Nanobody design against a carrier domain-containing protein

The target, a carrier domain-containing protein from Candidatus Thioglobus autotrophicus (possibly one domain of it): MKPNTVDAMHDLIKEIQKTLPMDKIKADFCSDTCSGCSLKLITFLSTEIEHWQFQLNQGIIPNFSDLNKLAKMAKKIQAVLLKNHLI

The starting nanobody: QVQLQESGGGLVQAGGSLRLSCAASGTIFSSYNLGWYRQAPGKERELVAGIDTDGDTDYADSVKSRFTISRDNAKNTVYLQMNSLKPEDTAVYYCAAWGYGRFYTAYWGQGTQVTVSS

Co-folded model of the target and the binder:
């Protein structure tokens, strides 16, 4: 097995955490009328990231399906945050 | 100006074989994962096979052992060898290039029809 998908998952996670203000948005979301929906999305994404960070540390090698699922999720959540003016 | 160009589709009897080719621009070929998606009428487009820049492959469970993806770096071309074809493999097959910059970036070919008759 080759580690390229491992490197790609690490890089994807770093880009998500750099681009989406995961810790800041979580606190700010509690004050909005639609904050529950955005909070759920950010919490879900954060949970998926922590899951993959743990799996990578255990030597699990992701495939393209794993990468594409996380990548597309992040892109959809970014679009929702932009539409709701949270970023 | 075509970034991805498929060829090799057609009509084939069940149990037969086809080989799809996808010629890519040099920058697409060198920078992105390459592979094949397919879409049957009324269904979502699904990943069939992918190959990264280092040559590592991944396949959908439904095509494992029957399909083989490969790359020819001298020709900037990706191939999908499809053996033991079944009627359920009937679909439009799209060459794709994708990467994880800006979370997800993808390029698509125009598609080539593969029809497997029973």
């Amino acid at each position: 097995m080759k580690p390229n998908t491992v490197d790609a998952m690490h890089d994807l996670i770093k880009e998500i955490q750099k681009t989406l203000p995961m810790d800041k948005i979580k606190a700010d979301f509690c004050s909005d009328t639609c904050s529950g929906c955005s909070l759920k999305l950010i919490t879900f994404l954060s949970t998926e990231i922590e899951h993959w960070q743990f799996q990578l540390n255990q030597g699990i090698i992701p495939n393209f399906s794993d990468l594409n699922k996380l990548a597309k999720m992040a892109k959809k959540i970014q679009a929702v945050l932009l539409k709701n003016h949270l970023i | 100006q075509v970034q991805l160009q498929e060829s090799g589709g057609g009509l084939v009897q069940a149990g037969g074989s086809l080989r799809l080719s996808c010629a890519a621009s040099g920058t697409i070929f060198s920078s992105y994962n390459l592979g094949w998606y397919r879409q049957a009428p009324g269904k979502e487009r699904e990943l069939v096979a992918g190959i990264d820049t280092d040559g590592d492959t991944d396949y959908a469970d439904s095509v494992k052992s029957r399909f083989t993806i490969s790359r020819d770096n001298a020709k900037n071309t990706v191939y999908l060898q499809m053996n033991s074809l079944k009627p359920e493999d009937t679909a439009v097959y799209y060459c794709a290039a994708w990467g994880y910059g800006r979370f997800y970036t993808a390029y698509w070919g125009q598609g080539t029809q593969v029809t497997v008759s029973s």

The site is mostly helical, taking in target residues E15 to L20 and F64 to Q78, along with the N-terminal loop. The binder's CDR3 lays Y100, F103 and Y104 against the helices. Its N33, L47, D58 and W98 gather around target F64, while D54 and D56 in CDR2 meet target N4 and K2, respectively.

Numbering is sequential along each chain and follows no antibody scheme. Every structure and every effect on binding described here is computed rather than measured. Each trial modifies the reference, the best design up to that point, and is compared with it.

Trial 1. R102P, in CDR3, is predicted to impair binding severely. The backbone of R102 hydrogen-bonds to target E15, whereas the variant cannot be placed reliably on the target. Proline lacks an amide hydrogen and restricts the backbone, so it probably disturbs the loop shape that presents the neighbouring aromatic residues.

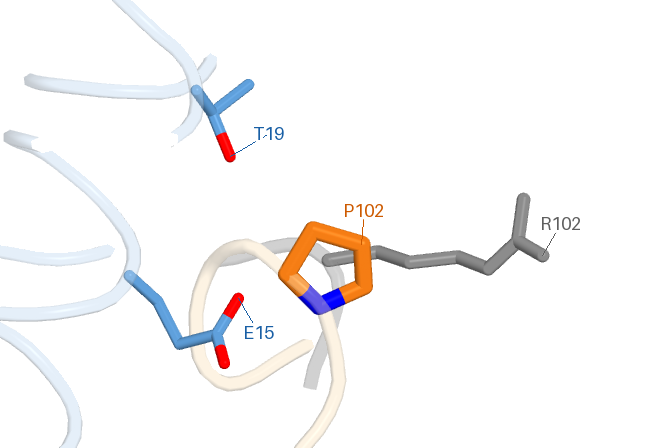
R102P beside target E15 and T19, with the old side chain in gray, the new one in orange and target residues in blue. Throughout, dashed lines are the polar contacts of just the one model drawn; a bond that most other predictions lack is treated as absent in the text.

Trial 2. With F103V and Y104F in CDR3, predicted binding is greatly reduced. F103 spans target E15, I16, T19, L20, A74, K75 and Q78, while Y104 lies against N68, A71 and K72 and hydrogen-bonds to K75 through its backbone. No dependable complex emerges for the variant. Valine may be too small to bridge the helices, but its effect cannot be separated from the loss of the tyrosine hydroxyl.

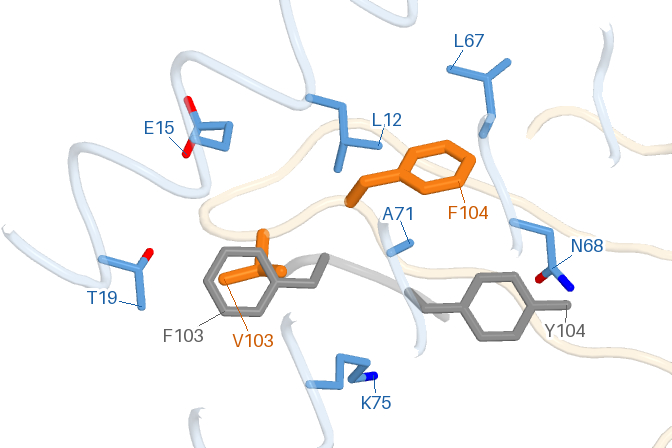
F103V and Y104F among target residues including E15, T19, N68, A71 and K75.

Trial 3. The CDR3 pair Y100E and F103V is expected to give a much weaker binder. Y100 rests on target L67, N68 and A71 and hydrogen-bonds to N68. The variant's position is uncertain. Putting a charge on this largely nonpolar patch and shrinking F103 could each be costly.

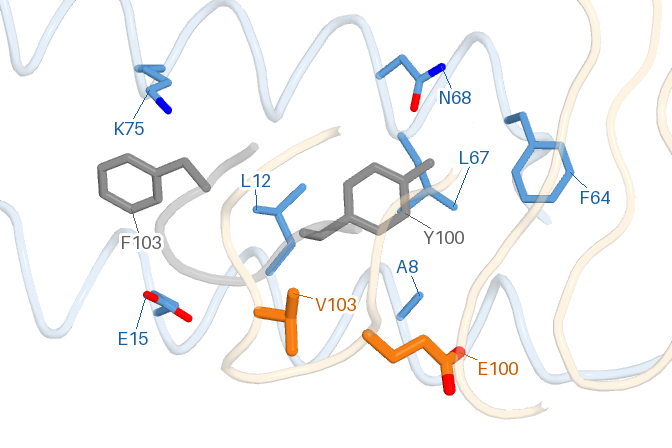
Y100E and F103V laid onto the earlier design's pose, near target E15, L67, N68 and K75.

Trial 4. D58E, in CDR2, is predicted to improve binding. Like aspartate, glutamate contacts target F64 and hydrogen-bonds to its backbone, but it also reaches N63. The extra methylene appears to add packing while preserving the polar anchor. This variant becomes the reference.

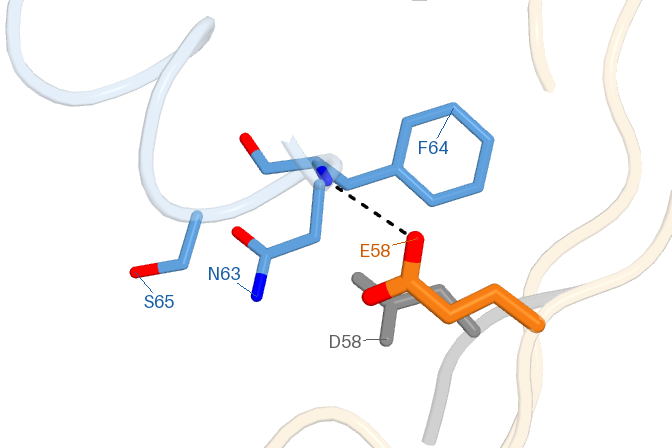
D58E beside target N63, F64 and S65.

Trial 5. D56G, in CDR2, outperforms the reference in silico and is carried forward. D56 has no consistent target contact in the reference, and glycine only grazes target M1. So small a contact explains little, though shedding an unpaired charge or freeing the backbone may help CDR2 settle beside the target's N-terminus.

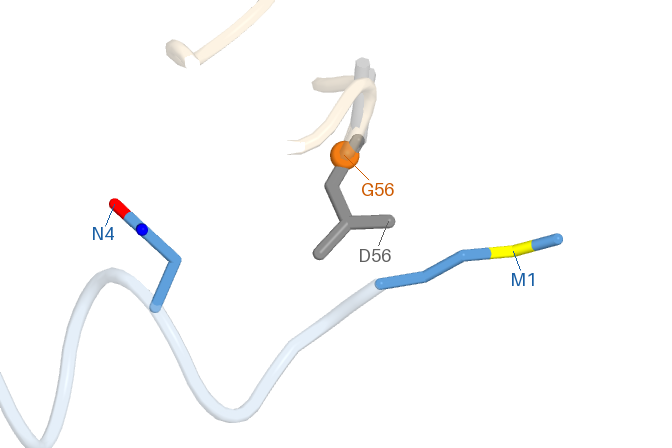
D56G near target M1 and N4.

Trial 6. Together, D52E in CDR2 and Y104L in CDR3 are predicted to be very harmful. In the reference, D52 touches target N4 and F64, and Y104 covers N68, A71 and K72. The variant has no trustworthy placement. A longer acid could crowd the first site, and leucine could fit the second less well than a flat ring, but neither is tested alone.

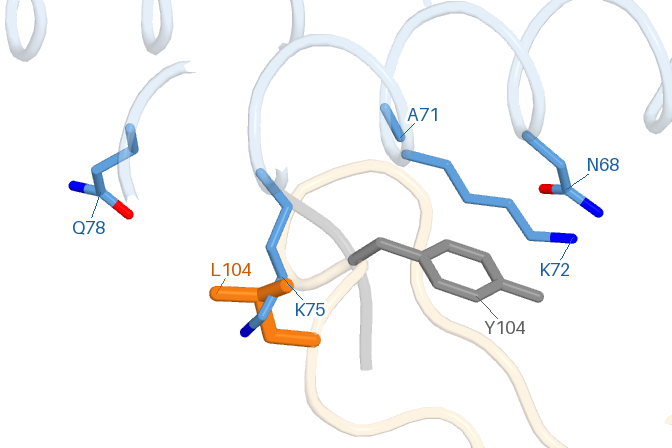
Y104L laid onto the earlier design's pose, near target N68, A71, K72 and K75.

Trial 7. Y100S, in CDR3, sharply reduces predicted binding. The tyrosine here contacts target A8, L67, N68 and A71 and hydrogen-bonds to N68, while the serine variant finds no clear binding mode. This single substitution suggests that a hydroxyl is not enough without the ring's reach and nonpolar surface.

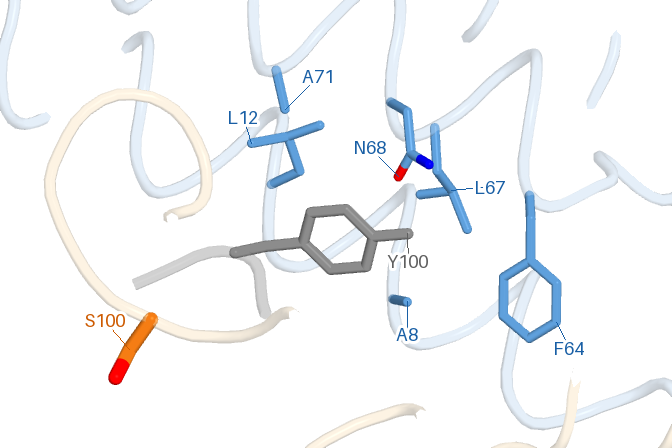
Y100S laid onto the earlier design's pose, near target A8, L67, N68 and A71.

Trial 8. With R102H in CDR3, predicted binding is essentially unchanged, and the reference stays. Both residues hydrogen-bond to target K75 through their backbone. That probably explains the tolerance, since the interaction needs neither arginine's length nor its charge.

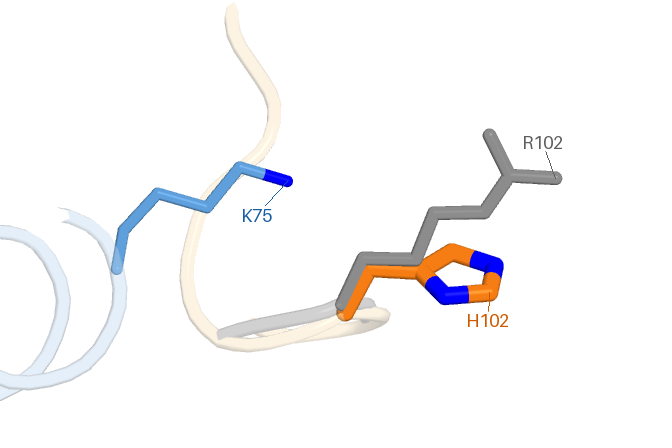
R102H beside target K75.

Trial 9. A variant with D54R in CDR2 and R102N in CDR3 is expected to be a stronger binder. D54 only brushes target N4, whereas arginine lies against it, hydrogen-bonds to it and forms a salt bridge with target D7. N102 keeps the backbone bond to target K75. The contacts point toward the charge reversal at 54, though the trial does not isolate it. Both substitutions enter the reference.

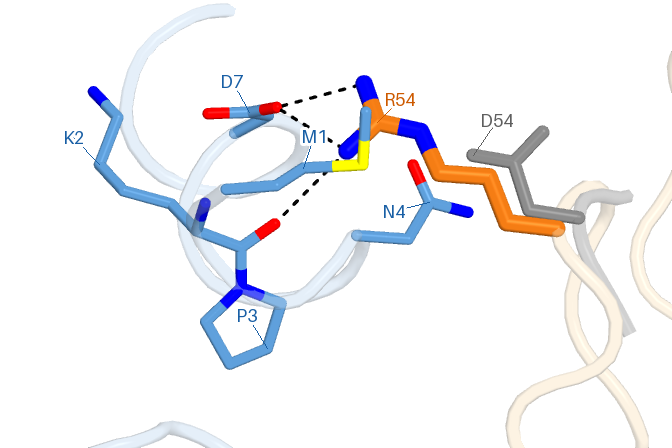
D54R beside target M1, K2, P3, N4 and D7.

Trial 10. Y32N in CDR1, with G99R and G101S in CDR3, is predicted to be helpful, and all three are kept. Positions 32 and 99 make no persistent target contact before or after, and S101 adds only a faint touch on target E15. Elsewhere, binder E58 gains contact with target P3, and binder D52 loses contact with target F64. These shifts do not clearly explain the gain, although replacing two glycines might stiffen CDR3.

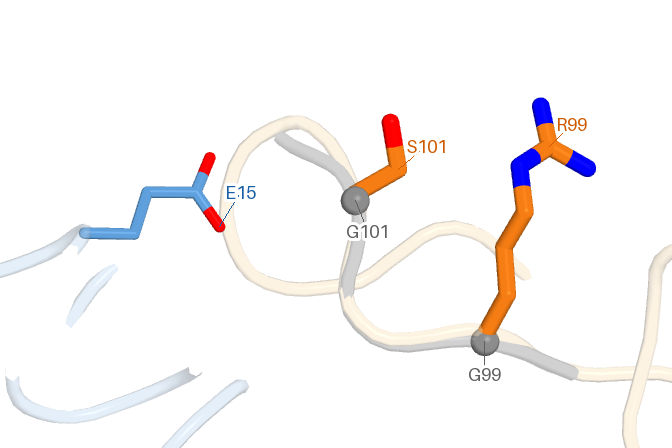
G99R and G101S shown with target E15.

Trial 11. Combining G56R in CDR2 with Y100H and Y104L in CDR3 is predicted to impair binding greatly. G56 skims target M1, K2 and P3, and the two tyrosines share target N68 and A71. The variant cannot be positioned with confidence. Arginine might crowd the target's N-terminus, and the smaller CDR3 residues might cover less of the helix, but their shares of the loss are unknown.

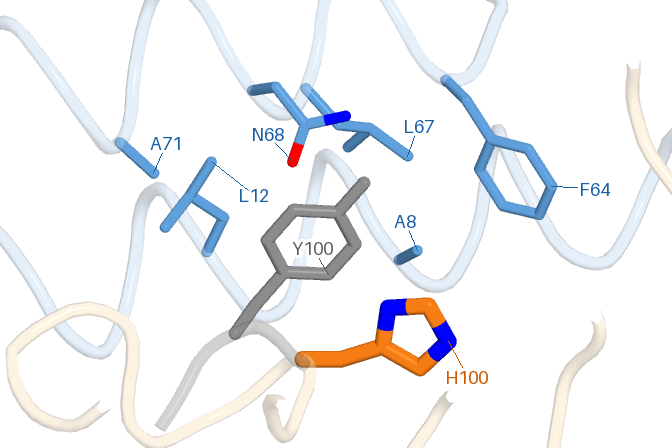
Y100H among target residues including A8, L67, N68 and A71.

Trial 12. E58L, in CDR2, underperforms by a wide margin in silico. Leucine keeps glutamate's contacts with target P3, N63 and F64 but loses the hydrogen bond to the F64 backbone. Binder R54 also parts from target N4. Packing alone seems insufficient at 58, where a carboxylate can satisfy a polar backbone group and leucine cannot.

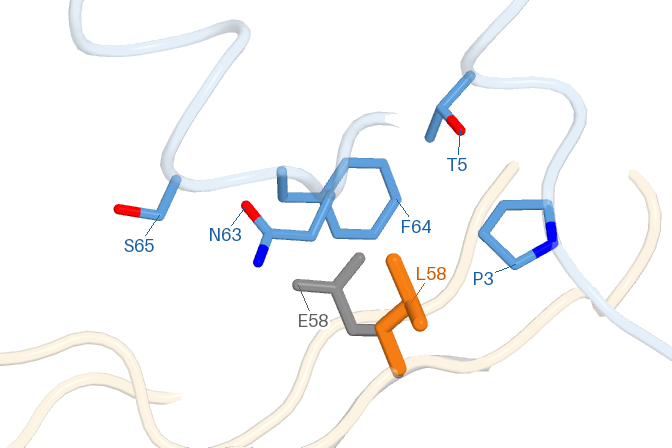
E58L beside target P3, T5, N63, F64 and S65.

Trial 13. F103S, in CDR3, is expected to make a far weaker binder. Phenylalanine bridges the target's E15 to L20 and A74 to Q78 stretches, and with serine the model gives no reliable complex. A small polar side chain presumably leaves the nonpolar surface around target I16, L20 and A74 uncovered.

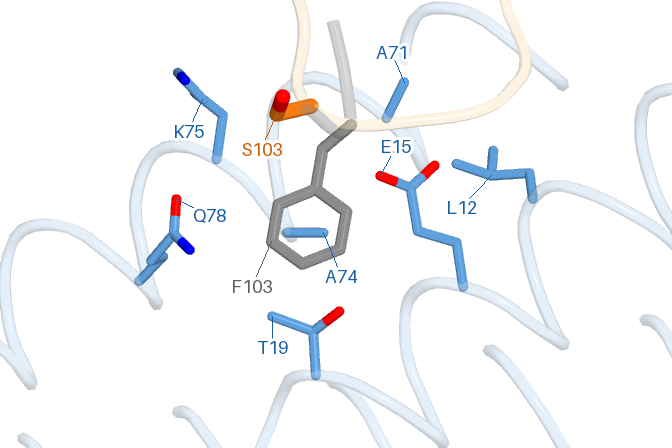
F103S laid onto the earlier design's pose, near target E15, T19, A74, K75 and Q78.

Trial 14. With G50F in CDR2, predicted binding is much reduced. Glycine makes only marginal contact with target F64, while the new ring presses against it. However, binder N33 loses target F64, binder D52 loses its hydrogen bond to the target N4 backbone, and binder E58 loses target P3. The added bulk apparently gains its contact by displacing its neighbours.

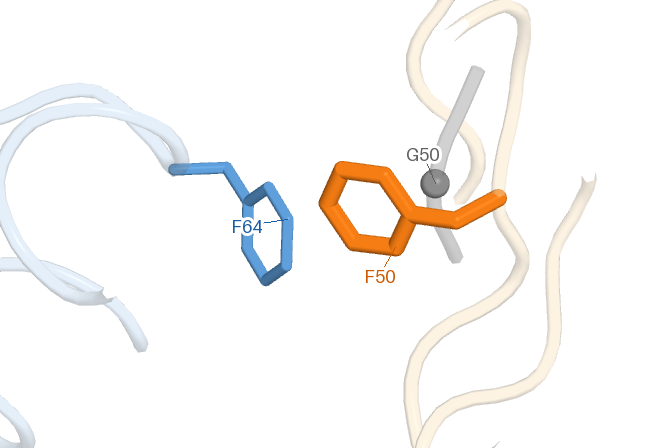
G50F beside target F64.

Trial 15. R54S in CDR2 and S101G in CDR3 are together predicted to be very harmful. Serine retains just a trace of arginine's contact with target N4, and position 101 grazes target E15 either way. Binder D52 trades its P3 contact and its bond to the N4 backbone for packing against target N4 and F64, while binder T57 loses its backbone bond with target M1. The hold on the N-terminal loop appears to loosen, though either substitution could contribute.

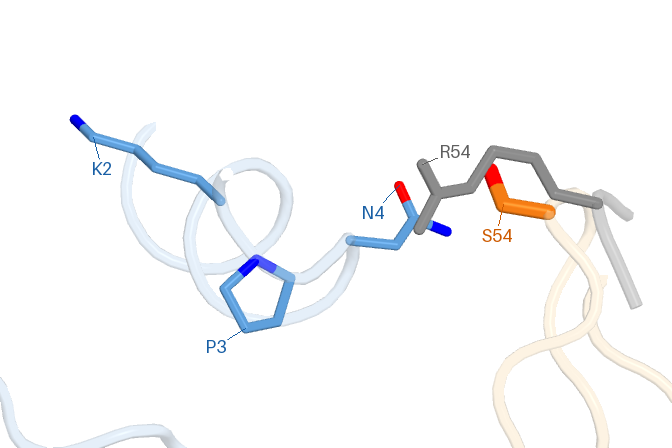
R54S near target K2, P3 and N4.

Trial 16. E58Y, in CDR2, is predicted to impair binding severely. Glutamate fits among target P3, N63 and F64 and bonds to the F64 backbone, whereas the tyrosine variant has no well-defined placement. As with leucine, losing the carboxylate is a likely cause, and the rigid ring may also be too large.

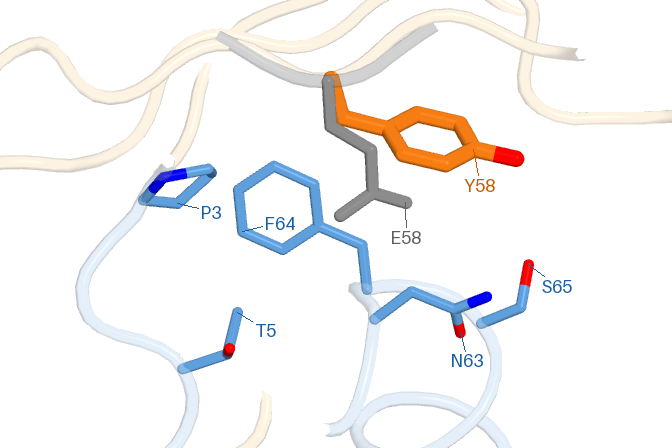
E58Y laid onto the earlier design's pose, near target P3, N63 and F64.

Trial 17. Y100S, now made in the current reference, again underperforms heavily in silico. Tyrosine still covers target A8, L67, N68 and A71, and the serine variant still yields no dependable complex. The substitutions adopted since trial 7 do not seem to lessen the need for this ring.

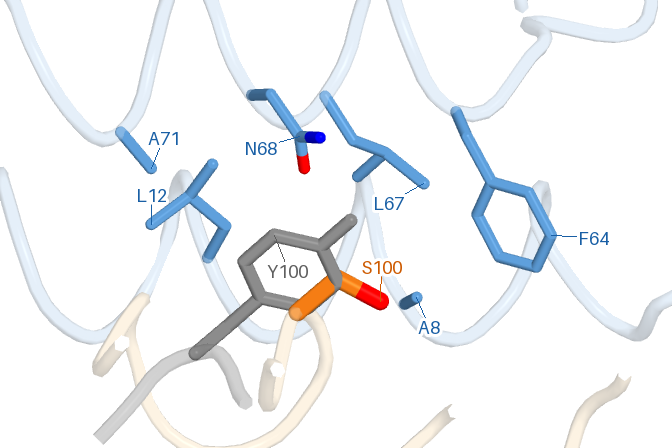
Y100S overlaid on the earlier design's pose, with target A8, L67, N68 and A71.

Trial 18. With Y100W and N102Q in CDR3, the design is expected to be a weaker binder. Tryptophan keeps target A8, L67 and the hydrogen bond to N68, but packs against F64 in place of N68 and A71. Q102 preserves the backbone bonds to target E15 and K75. Binder N33 and E58 lose target F64 and P3, respectively. The larger ring may shift the interface, although glutamine's part is not separated out.

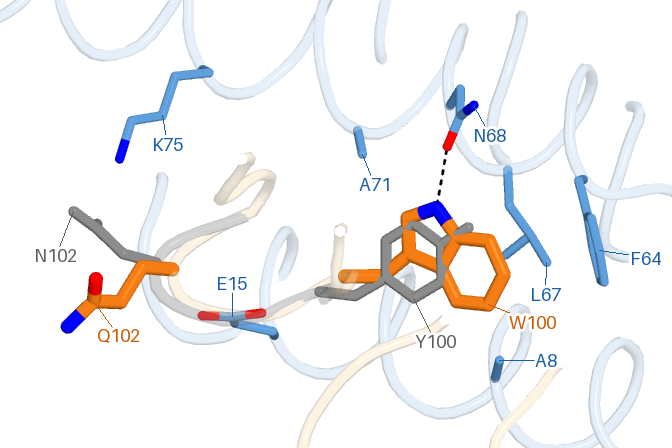
Y100W and N102Q among target residues including E15, F64, L67, N68 and K75.

Trial 19. T57S in CDR2, with Y100L and S101G in CDR3, greatly reduces predicted binding. Position 57 keeps its backbone bond with target M1, and position 101 its light touch on target E15. Leucine retains only target L67, giving up A8, A71 and N68 with its hydrogen bond, and binder N33 loses target F64. The contacts make Y100L the likeliest cause, without excluding the other two.

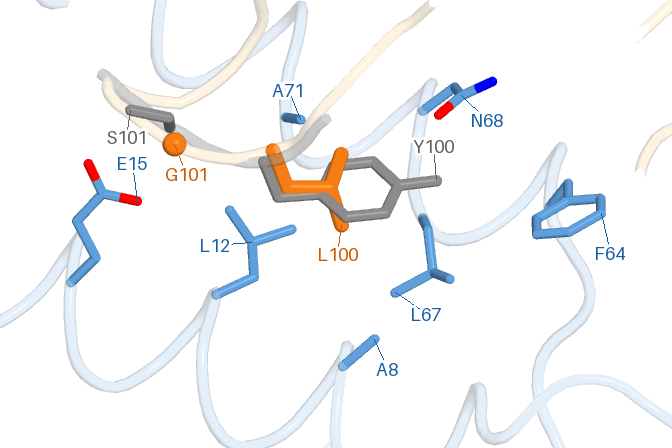
Y100L and S101G among target residues including A8, E15, L67, N68 and A71.

The best design overall comes from trial 10 and carries Y32N, D54R, D56G, D58E, G99R, G101S and R102N. It is expected to be a much stronger binder than the starting nanobody, and its interface is modelled with confidence.

Its sequence: QVQLQESGGGLVQAGGSLRLSCAASGTIFSSNNLGWYRQAPGKERELVAGIDTRGGTEYADSVKSRFTISRDNAKNTVYLQMNSLKPEDTAVYYCAAWRYSNFYTAYWGQGTQVTVSS

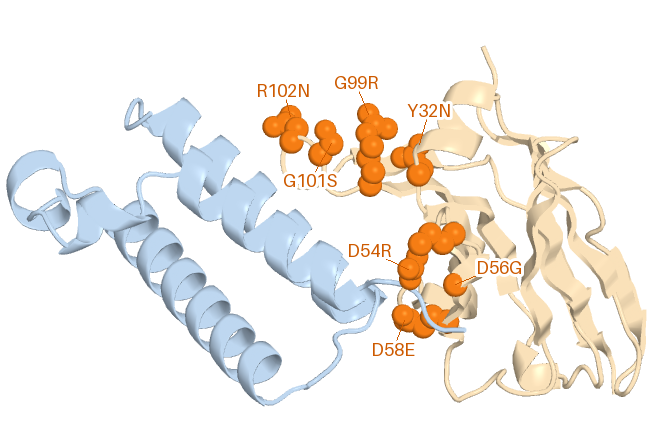
The whole final complex, with the target in pale blue, the binder in pale orange and side chains that differ from the start as orange spheres.

Against the target's helices, the predictions favor aromatic residues in CDR3: phenylalanine at 103 to bridge the helices, and tyrosine at 100 to cover target A8, L67 and A71 while hydrogen-bonding to N68. Y104 is also worth keeping, though it is only ever changed alongside other positions. Position 102 works through its backbone and accommodates arginine, histidine or asparagine.

Around target F64, they favor glutamate at binder position 58, bonded to the target backbone, and glycine at 50, which appears to leave room for the cluster of binder N33, L47 and W98. Binder W98 and framework Y37 also hydrogen-bond to target N68. Along the target's N-terminal loop, the preferred CDR2 has arginine at 54 and glycine at 56, with D52 and T57 bonding to the target backbone. Binder N32, R99 and S101 are supported as a group.

The changes to avoid, on these predictions, are proline at 102, small or nonaromatic residues at 100 and 103, bulk at 50 and loss of the acid at 58.